The starting design is an antibody Fv set against the helices of a bacterial coiled coil domain-containing protein.

Target sequence: MNREQYIDNMAAKLKEWNAEVEKLEAKAQRAGTDAKKEISKEIQELRTKKNVAQDKLDDVKEAGEDAWKELQTEAEDAFEDIKSALDNAVNRFEDI

Starting Fv: VH: EVQLLESGGGLVQPGGSLRLSCAASGFTFGGYYMAWVRQAPGKGLEWVSLLRRFRNTAYYADSVKGRFTISRDNSKNTLFLQMNRLRVEDTAVYFCVRAKHSRWGIFDLWGRGTLVTVSS VL: DIQMTQSPSTLSASVGDRVTMTCRASQTIANYLAWYQQKPGKAPKLLIYQANTRQSGIPSRFSGSGSGTEFTLTISSLQPDDVATYYCQQYADYGTFGLGTKVEIK

Backbone model:
Amino acid sequence: MNREQYIDNMAAKLKEWNAEVEKLEAKAQRAGTDAKKEISKEIQELRTKKNVAQDKLDDVKEAGEDAWKELQTEAEDAFEDIKSALDNAVNRFEDI
Amino acid sequence: EVQLLESGGGLVQPGGSLRLSCAASGFTFGGYYMAWVRQAPGKGLEWVSLLRRFRNTAYYADSVKGRFTISRDNSKNTLFLQMNRLRVEDTAVYFCVRAKHSRWGIFDLWGRGTLVTVSS
Amino acid sequence: DIQMTQSPSTLSASVGDRVTMTCRASQTIANYLAWYQQKPGKAPKLLIYQANTRQSGIPSRFSGSGSGTEFTLTISSLQPDDVATYYCQQYADYGTFGLGTKVEIK
């Protein structure tokens, strides 16, 4: 996988996951008081993890051809972290 | 030997300026986020500024924004903090720090610090 | 701004005691929390990051726990070398530190 393909793949994943976070935001607005608080806490945590993942994508973009491969592990760790948190949040709030 | 060594601290009057330097050795300096953290005498730690590793994008605490400028010279393995319009509340030991995989924290390498005293 | 509240501000214990201190965030920071040890006249040293991951070279008697808004640093058996001030730091949004917990031996 070359640098541009890697960057495009990362960007597509973040776009997809941002759409999933927006669905959770809509659930929060329709939920009762206690459920809204719980969903809103998860959304805040997901936004923080998304910002970390975006920061790693930006590092890969900024590193150029000579250095980007050395960043793959930390970028993939950040992407796995948000993916796991998002999957858990979607499951947890499926019935709301 | 992996280390950071600050210099440039001293006594300055309010409204004055100082430039801190931090010499890095033993690691690939250009591959790390670098930052400044300060500690006023007898007080806790305060995040001051951070510089990204590949770009001159800098972040500042609100208390120093517009007055302080962080920069680096990767060819000399040196981090800088230009401090202008200094105030008494800027009095602190200033630590140069290396950030581990985060723009805001996880400071896994600290210098010894350099004292800045702002006093009439 | 995310504010960090540490308690207690001072903690006195005997050598060998289990020591526990806490750090509370004003809003959720997930697991983006680090702990530092600072001895008088020295620079801080990173102990724990990601709430519970020990930095390389840190003794196993140090452990961290918690997530969200409440976090704990534990020293399982206090040693004389552990006399220090301990700071937590959130790194979810800027790098806010707590005011510290000073650990003393009685």
């Amino acid at each position: 996988m070359n640098r541009e393909q890697y960057i495009d793949n990362m960007a597509a994943k973040l776009k997809e996951w941002n759409a999933e976070v927006e669905k959770l935001e809509a659930k929060a607005q329709r939920a009762g008081t206690d459920a809204k608080k719980e969903i809103s806490k998860e959304i805040q945590e997901l936004r923080t993890k998304k910002n970390v993942a975006q920061d790693k994508l930006d590092d890969v973009k900024e590193a150029g051809e000579d250095a980007w491969k050395e960043l793959q592990t930390e970028a993939e760790d950040a992407f796995e972290d948000i993916k796991s948190a998002l999957d858990n949040a979607v499951n947890r709030f499926e019935d709301i | 030997e992996v280390q950071l060594l600050e210099s440039g601290g001293g006594l300055v009057q309010p409204g004055g300026s100082l430039r801190l330097s931090c010499a890095a050795s033993g690691f690939t300096f250009g591959g790390y986020y670098m930052a400044w953290v300060r500690q006023a005498p007898g007080k806790g730690l305060e995040w001051v500024s951070l510089l990204r590793r590949f770009r001159n994008t800098a972040y500042y605490a609100d208390s120093v924004k517009g007055r302080f400028t962080i920069s680096r010279d990767n060819s000399k393995n040196t981090l800088f903090l230009q401090m202008n319009r200094l105030r008494v509340e800027d009095t602190a030991v200033y630590f140069c720090v290396r950030a581990k995989h985060s723009r805001w924290g996880i400071f896994d390498l600290w210098g010894r610090g350099t004292l800045v005293t702002v006093s009439s | 701004d995310i504010q960090m509240t540490q308690s207690p501000s001072t903690l006195s214990a005997s050598v060998g005691d289990r020591v526990t201190m806490t750090c509370r965030a004003s809003q959720t920071i997930a697991n983006y929390l680090a702990w530092y040890q600072q001895k008088p006249g020295k620079a801080p040293k990173l102990l724990i990051y990601q709430a519970n991951t020990r930095q390389s070279g840190i003794p196993s008697r140090f452990s961290g726990s918690g997530s969200g808004t409440e976090f704990t640093l534990t020293i399982s058996s206090l040693q004389p070398d552990d006399v220090a001030t301990y700071y937590c730091q959130q790194y979810a949004d800027y790098g806010t530190f707590g005011l510290g917990t000073k650990v003393e031996i009685k």

Heavy-chain and light-chain residues carry the prefixes H: and L:, and unprefixed residues belong to the target. Numbering runs sequentially along each chain. Every structure and every effect on binding described here comes from computation, not experiment.

The heavy chain faces an acidic stretch of the target. H:Arg52, H:Arg53, H:Arg55 and H:Arg103 form salt bridges there, while H:Tyr33 hydrogen-bonds to Asp55 and Asp59, and H:Phe54 lies against a patch that includes Ala63 and Leu71. The light chain sits further along the helix, with L:Thr28 and L:Ala30 at Glu45, and L:Tyr32 across Thr48, Lys49 and Val52. Each round mutates the best design so far, the incumbent, and is compared with it.

Round 1 makes H:R52K in CDR-H2, where the arginine pairs with Asp55, Asp59 and Glu62. With lysine present, the binder's hold is predicted to loosen. No reliable pose emerges. Charge alone seems insufficient here: arginine's broad guanidinium group can bridge several carboxylates more readily than lysine's compact amino group.

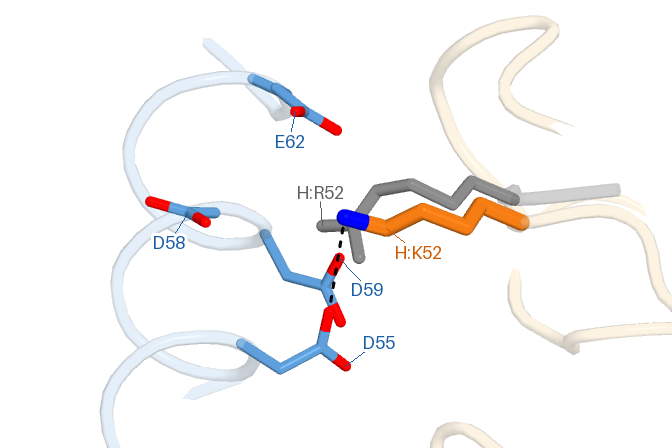
H:R52K beside Asp55, Asp58, Asp59 and Glu62, with the old side chain gray, the new one orange and target residues blue. Each close-up shows one of several predicted models, with close polar atoms joined by dashes; the description keeps to bonds found in a majority of the models.

Round 2 tests L:T28D in CDR-L1. The threonine rests against Gln44 and Glu45 and hydrogen-bonds to the latter. The computed verdict is that the mutation destabilizes binding. The variant's placement is uncertain, but aspartate would put a negative charge beside Glu45 while removing a hydrogen-bond donor.

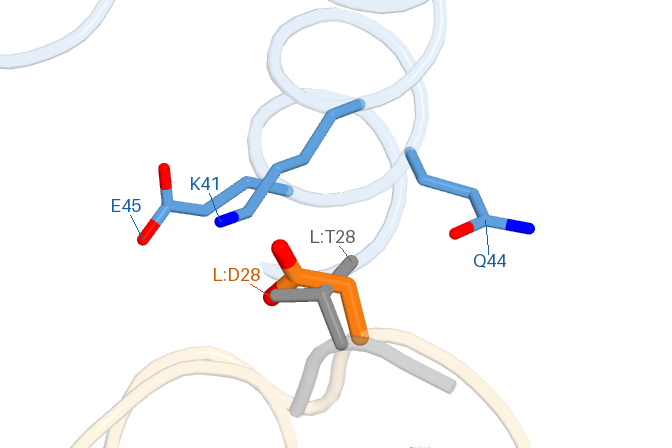
L:T28D with Lys41, Gln44 and Glu45.

Round 3 changes the neighboring residue, which only grazes Gln44, with L:Q27T. The prediction marks this as probably neutral. Threonine hydrogen-bonds to Gln44, and H:Arg52 gains a hydrogen bond to the Asp55 backbone, so added contacts need not mean a better design. The starting design remains the incumbent.

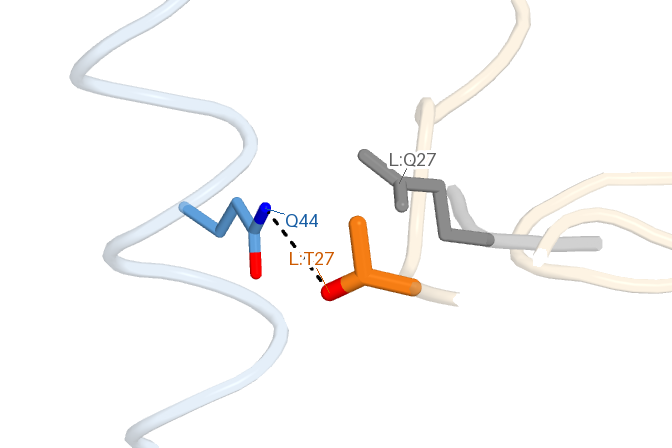
L:Q27T with Gln44.

Round 4 combines H:G31R in CDR-H1 with H:S102W in CDR-H3. The glycine has no lasting target contact, and the serine just brushes Lys56. For this variant, the modelled interface binds better, and both mutations are carried forward. H:Arg31 forms a salt bridge with Glu70, H:Trp102 packs against Asn51, Val52 and Asp55, and H:Arg52 again reaches the Asp55 backbone. The new charge pair and the broad indole surface could each help, but this round cannot apportion the credit.

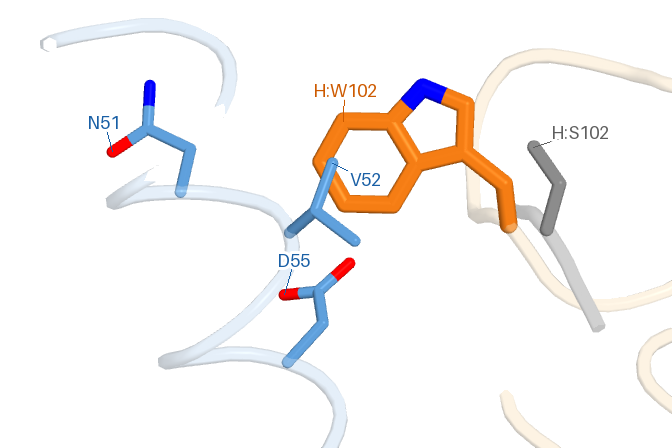
H:S102W with Asn51, Val52 and Asp55.

Round 5 pairs H:R53N with L:A92S. The arginine bridges to Asp59 and Glu74, although it lies near the like-charged Lys56; the CDR-L3 alanine scarcely meets Thr48. Judged against the incumbent, the predicted hold is far looser. The model finds no convincing pose. Loss of the salt bridges is the likelier cause, though neither mutation is tested alone.

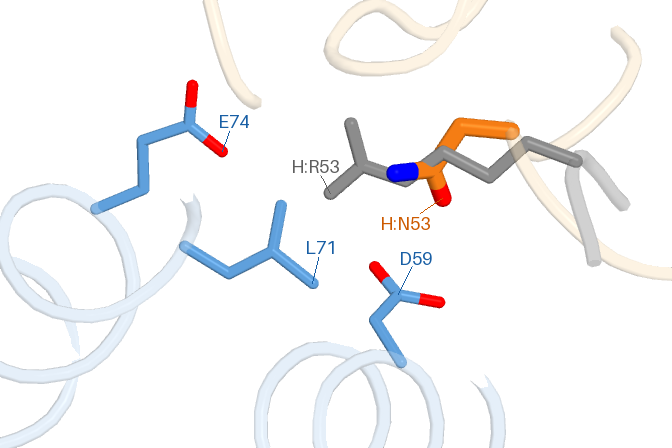
H:R53N with Asp59, Leu71 and Glu74.

Round 6 applies H:R31I to the arginine that pairs with Glu70. With isoleucine in place, the grip is expected to slacken. The new side chain makes only glancing contact with Glu70, and H:Arg52 loses its bond to the Asp55 backbone. A short hydrocarbon presumably cannot replace arginine's reach and charge.

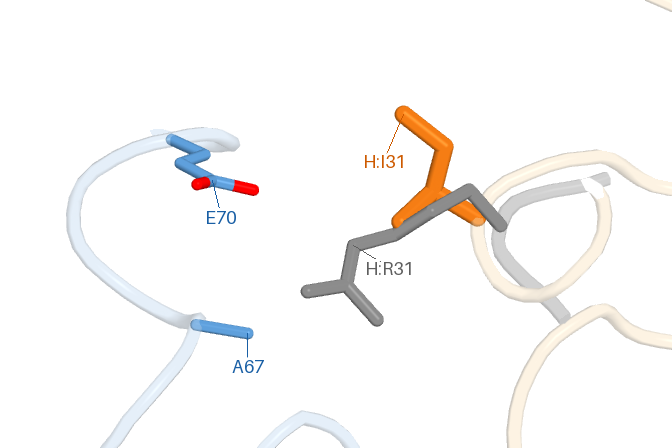
H:R31I with Ala67 and Glu70.

Round 7 introduces H:Y33P in CDR-H1, where the tyrosine packs against Asp59 and hydrogen-bonds to it. The mutation is computed to be strongly destabilizing for binding. No dependable pose results. Proline removes both the aromatic ring and the hydroxyl, and may also distort the backbone.

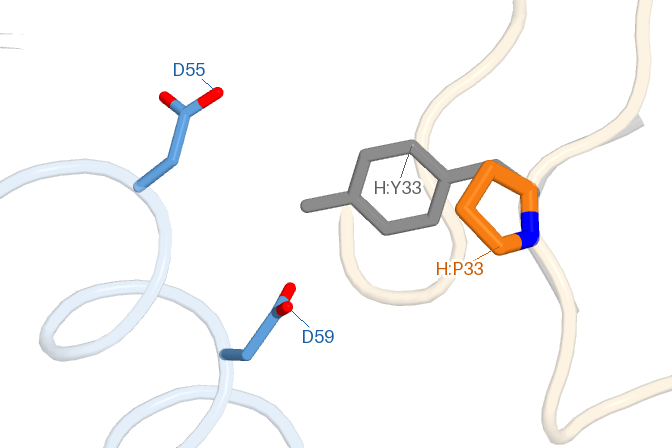
H:Y33P, laid onto the earlier design's pose, with Asp55 and Asp59.

Round 8 returns to the partner of Glu70 with H:R31T. By prediction, this is probably a much worse binder. Like isoleucine, threonine is short and uncharged, which supports a role for the salt bridge. The variant cannot be placed with confidence, so contacts do not explain why it fares worse than isoleucine.

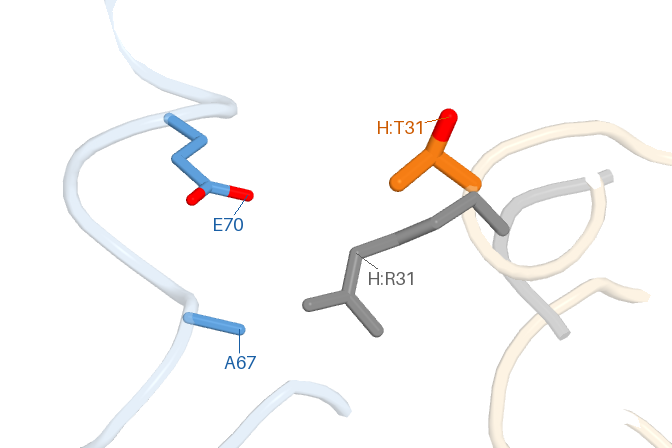
H:R31T with Ala67 and Glu70.

Round 9 tries H:Y33R, again replacing the tyrosine that lies on Asp59. For this variant, the interface is predicted to bind far worse. Its pose is unresolved. Arginine might seem suited to the nearby aspartates, but this result and the proline result together suggest that the site depends on tyrosine's shape and hydroxyl.

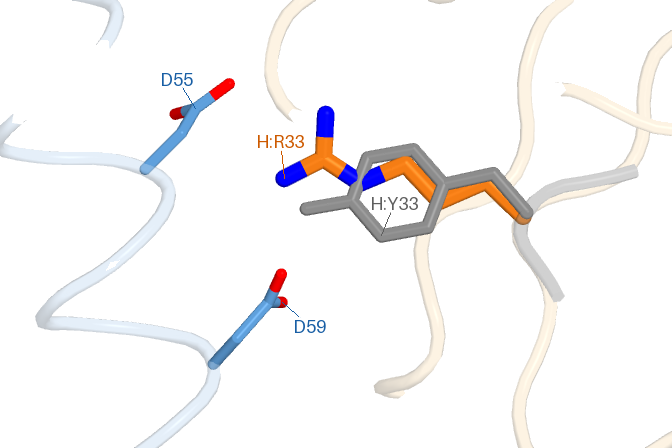
H:Y33R, laid onto the earlier design's pose, with Asp55 and Asp59.

Round 10 joins H:F54W to L:T28N. The phenylalanine contacts Asp59, Glu62, Ala63 and Leu71; the threonine now touches Lys41 as well as Gln44 and Glu45. Against the incumbent, the modelled hold is much weaker. There is no trustworthy pose. Tryptophan may be too bulky, or asparagine, like aspartate earlier, may fit less well than threonine; the effects cannot be separated.

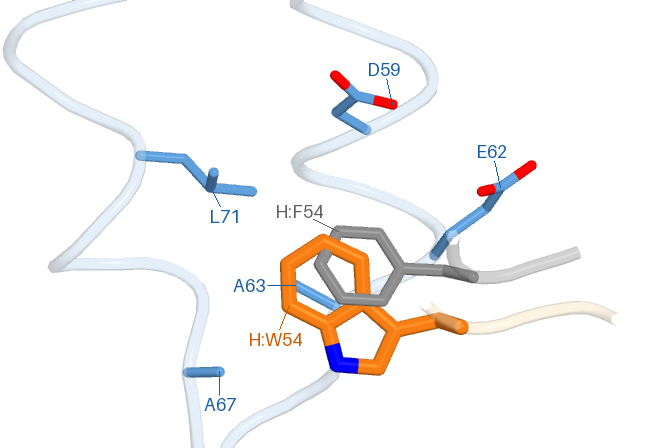
H:F54W with Asp59, Glu62, Ala63, Ala67 and Leu71.

Round 11 makes H:R55N in CDR-H2. In the incumbent, this arginine packs against Glu62 but no longer forms its original salt bridge. Provided asparagine is present, the hold is predicted to tighten, and the variant becomes the incumbent. H:Asn55 keeps the packing and adds a hydrogen bond to Glu62. A short neutral donor may fit better where H:Arg52 already supplies positive charge.

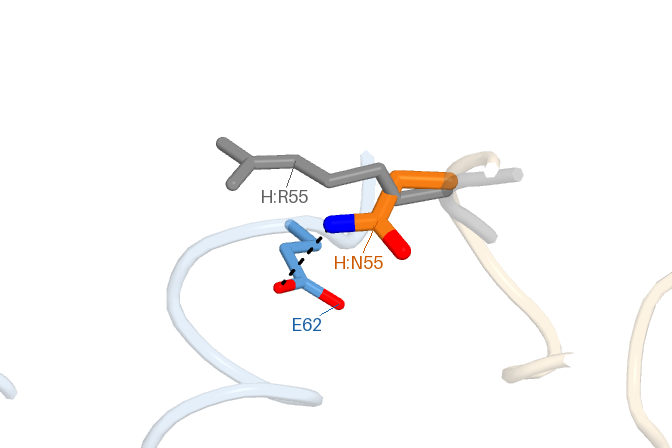
H:R55N with Glu62.

Round 12 tests H:H101Y in CDR-H3. The histidine touches Glu74 and has a backbone hydrogen bond with Lys56. The computed effect on binding is stabilizing, so the mutation is kept. Tyrosine preserves the backbone bond and packs against Val52 instead of Glu74, while H:Tyr33 regains its hydrogen bond to Asp55. The larger ring probably benefits from valine's nonpolar surface.

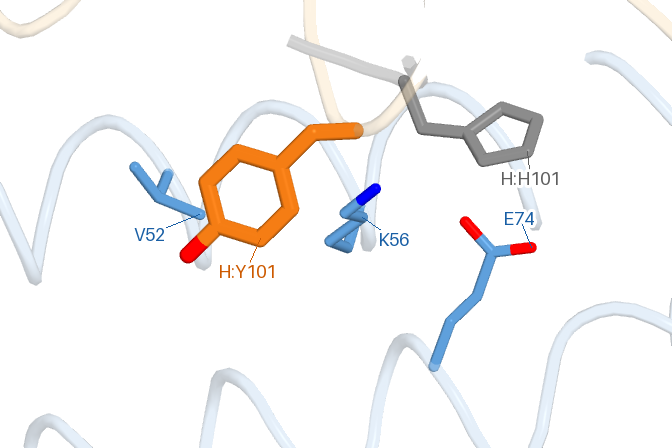
H:H101Y with Val52, Lys56 and Glu74.

Round 13 combines H:I106S and H:F107Y, at CDR-H3 positions with no persistent target contact. The prediction points to a poorer binder. Neither new residue engages the target, yet H:Tyr101 trades Val52 for Glu74, H:Arg53 gains packing on Asp59, and H:Tyr33 loses both that packing and its bond to Asp55. The effect appears indirect, perhaps through altered support for the loop.

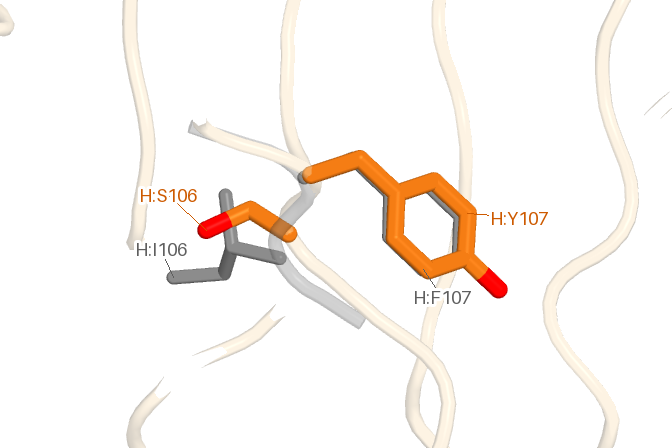
H:I106S and H:F107Y, with no target residue close enough to draw.

Round 14 pairs H:K100D in CDR-H3 with L:N52S in CDR-L2; neither original residue holds a steady target contact. This variant's modelled interface binds far worse. The new residues also stay off the target, but the pose shifts. H:Arg52 gains a salt bridge with Asp58, while H:Arg31 loses Glu70, and the hydrogen bonds from H:Tyr33 and H:Arg52 to Asp55 disappear. Reversing a charge near an acidic target could be responsible, although the light-chain mutation may contribute.

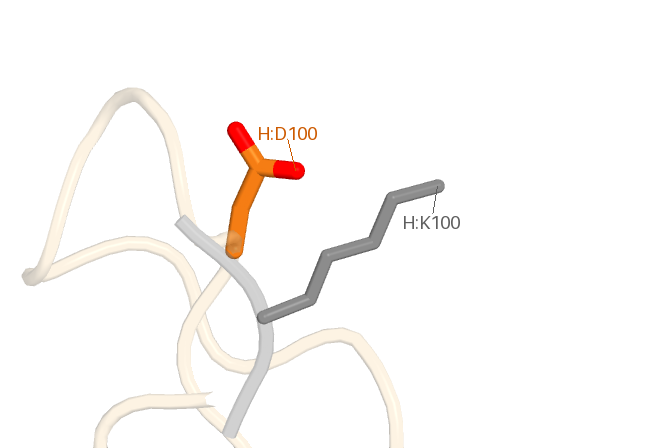
H:K100D, with no target residue close enough to draw.

Round 15 applies H:I106S alone, replacing an isoleucine that stays clear of the target. Relative to the incumbent, the predicted hold is looser. Serine makes no steady contact either, but H:Tyr101 again leaves Val52 for Glu74, H:Tyr33 loses its packing on Asp59, and H:Arg52 loses its salt bridge with Glu62. This mutation is thus enough to incur a penalty, plausibly because isoleucine helps brace CDR-H3.

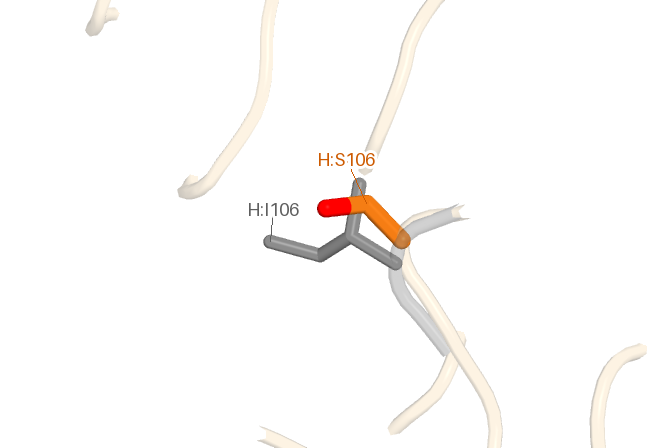
H:I106S, with no target residue close enough to draw.

The best design is the incumbent from round 12, carrying H:G31R, H:R55N, H:H101Y and H:S102W. Its interface is confidently modelled, and it is predicted to bind far better than the starting design.

Final Fv: VH: EVQLLESGGGLVQPGGSLRLSCAASGFTFGRYYMAWVRQAPGKGLEWVSLLRRFNNTAYYADSVKGRFTISRDNSKNTLFLQMNRLRVEDTAVYFCVRAKYWRWGIFDLWGRGTLVTVSS VL: DIQMTQSPSTLSASVGDRVTMTCRASQTIANYLAWYQQKPGKAPKLLIYQANTRQSGIPSRFSGSGSGTEFTLTISSLQPDDVATYYCQQYADYGTFGLGTKVEIK

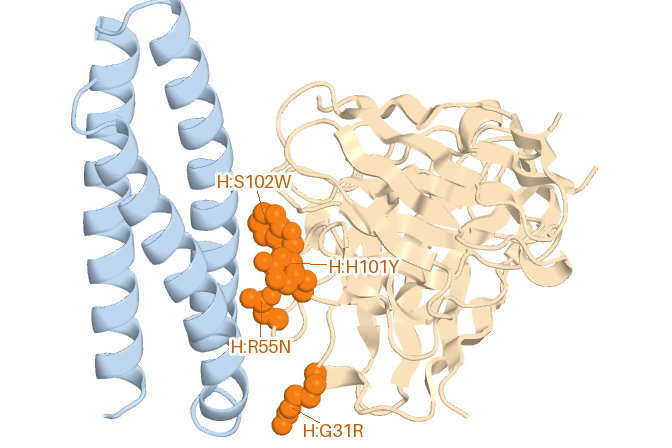
The whole final complex, with the target pale blue, the binder pale orange and side chains that differ from the start as orange spheres.

Against this target, the predictions favor arginines that reach the acidic surface: H:Arg52 at Asp55, Asp59 and Glu62, H:Arg31 at Glu70, and probably H:Arg53 at Asp59 and Glu74. Positive charge is not preferred everywhere, since asparagine does better at H:55 and tyrosine much better at H:33. Aromatic rings suit the surface around Val52, where H:Tyr101 and H:Trp102 sit, and L:Thr28 offers a small neutral donor to Glu45. H:Phe54 at Ala63 and Leu71, H:Arg103 at Asp55 and L:Tyr32 at Val52 persist throughout the improvements, though none is tested alone. The predictions argue against shortening the bridging arginines at H:31 and H:52, placing a carboxylate beside Glu45, or swapping H:Ile106 for a small polar residue, even though it lies outside the interface.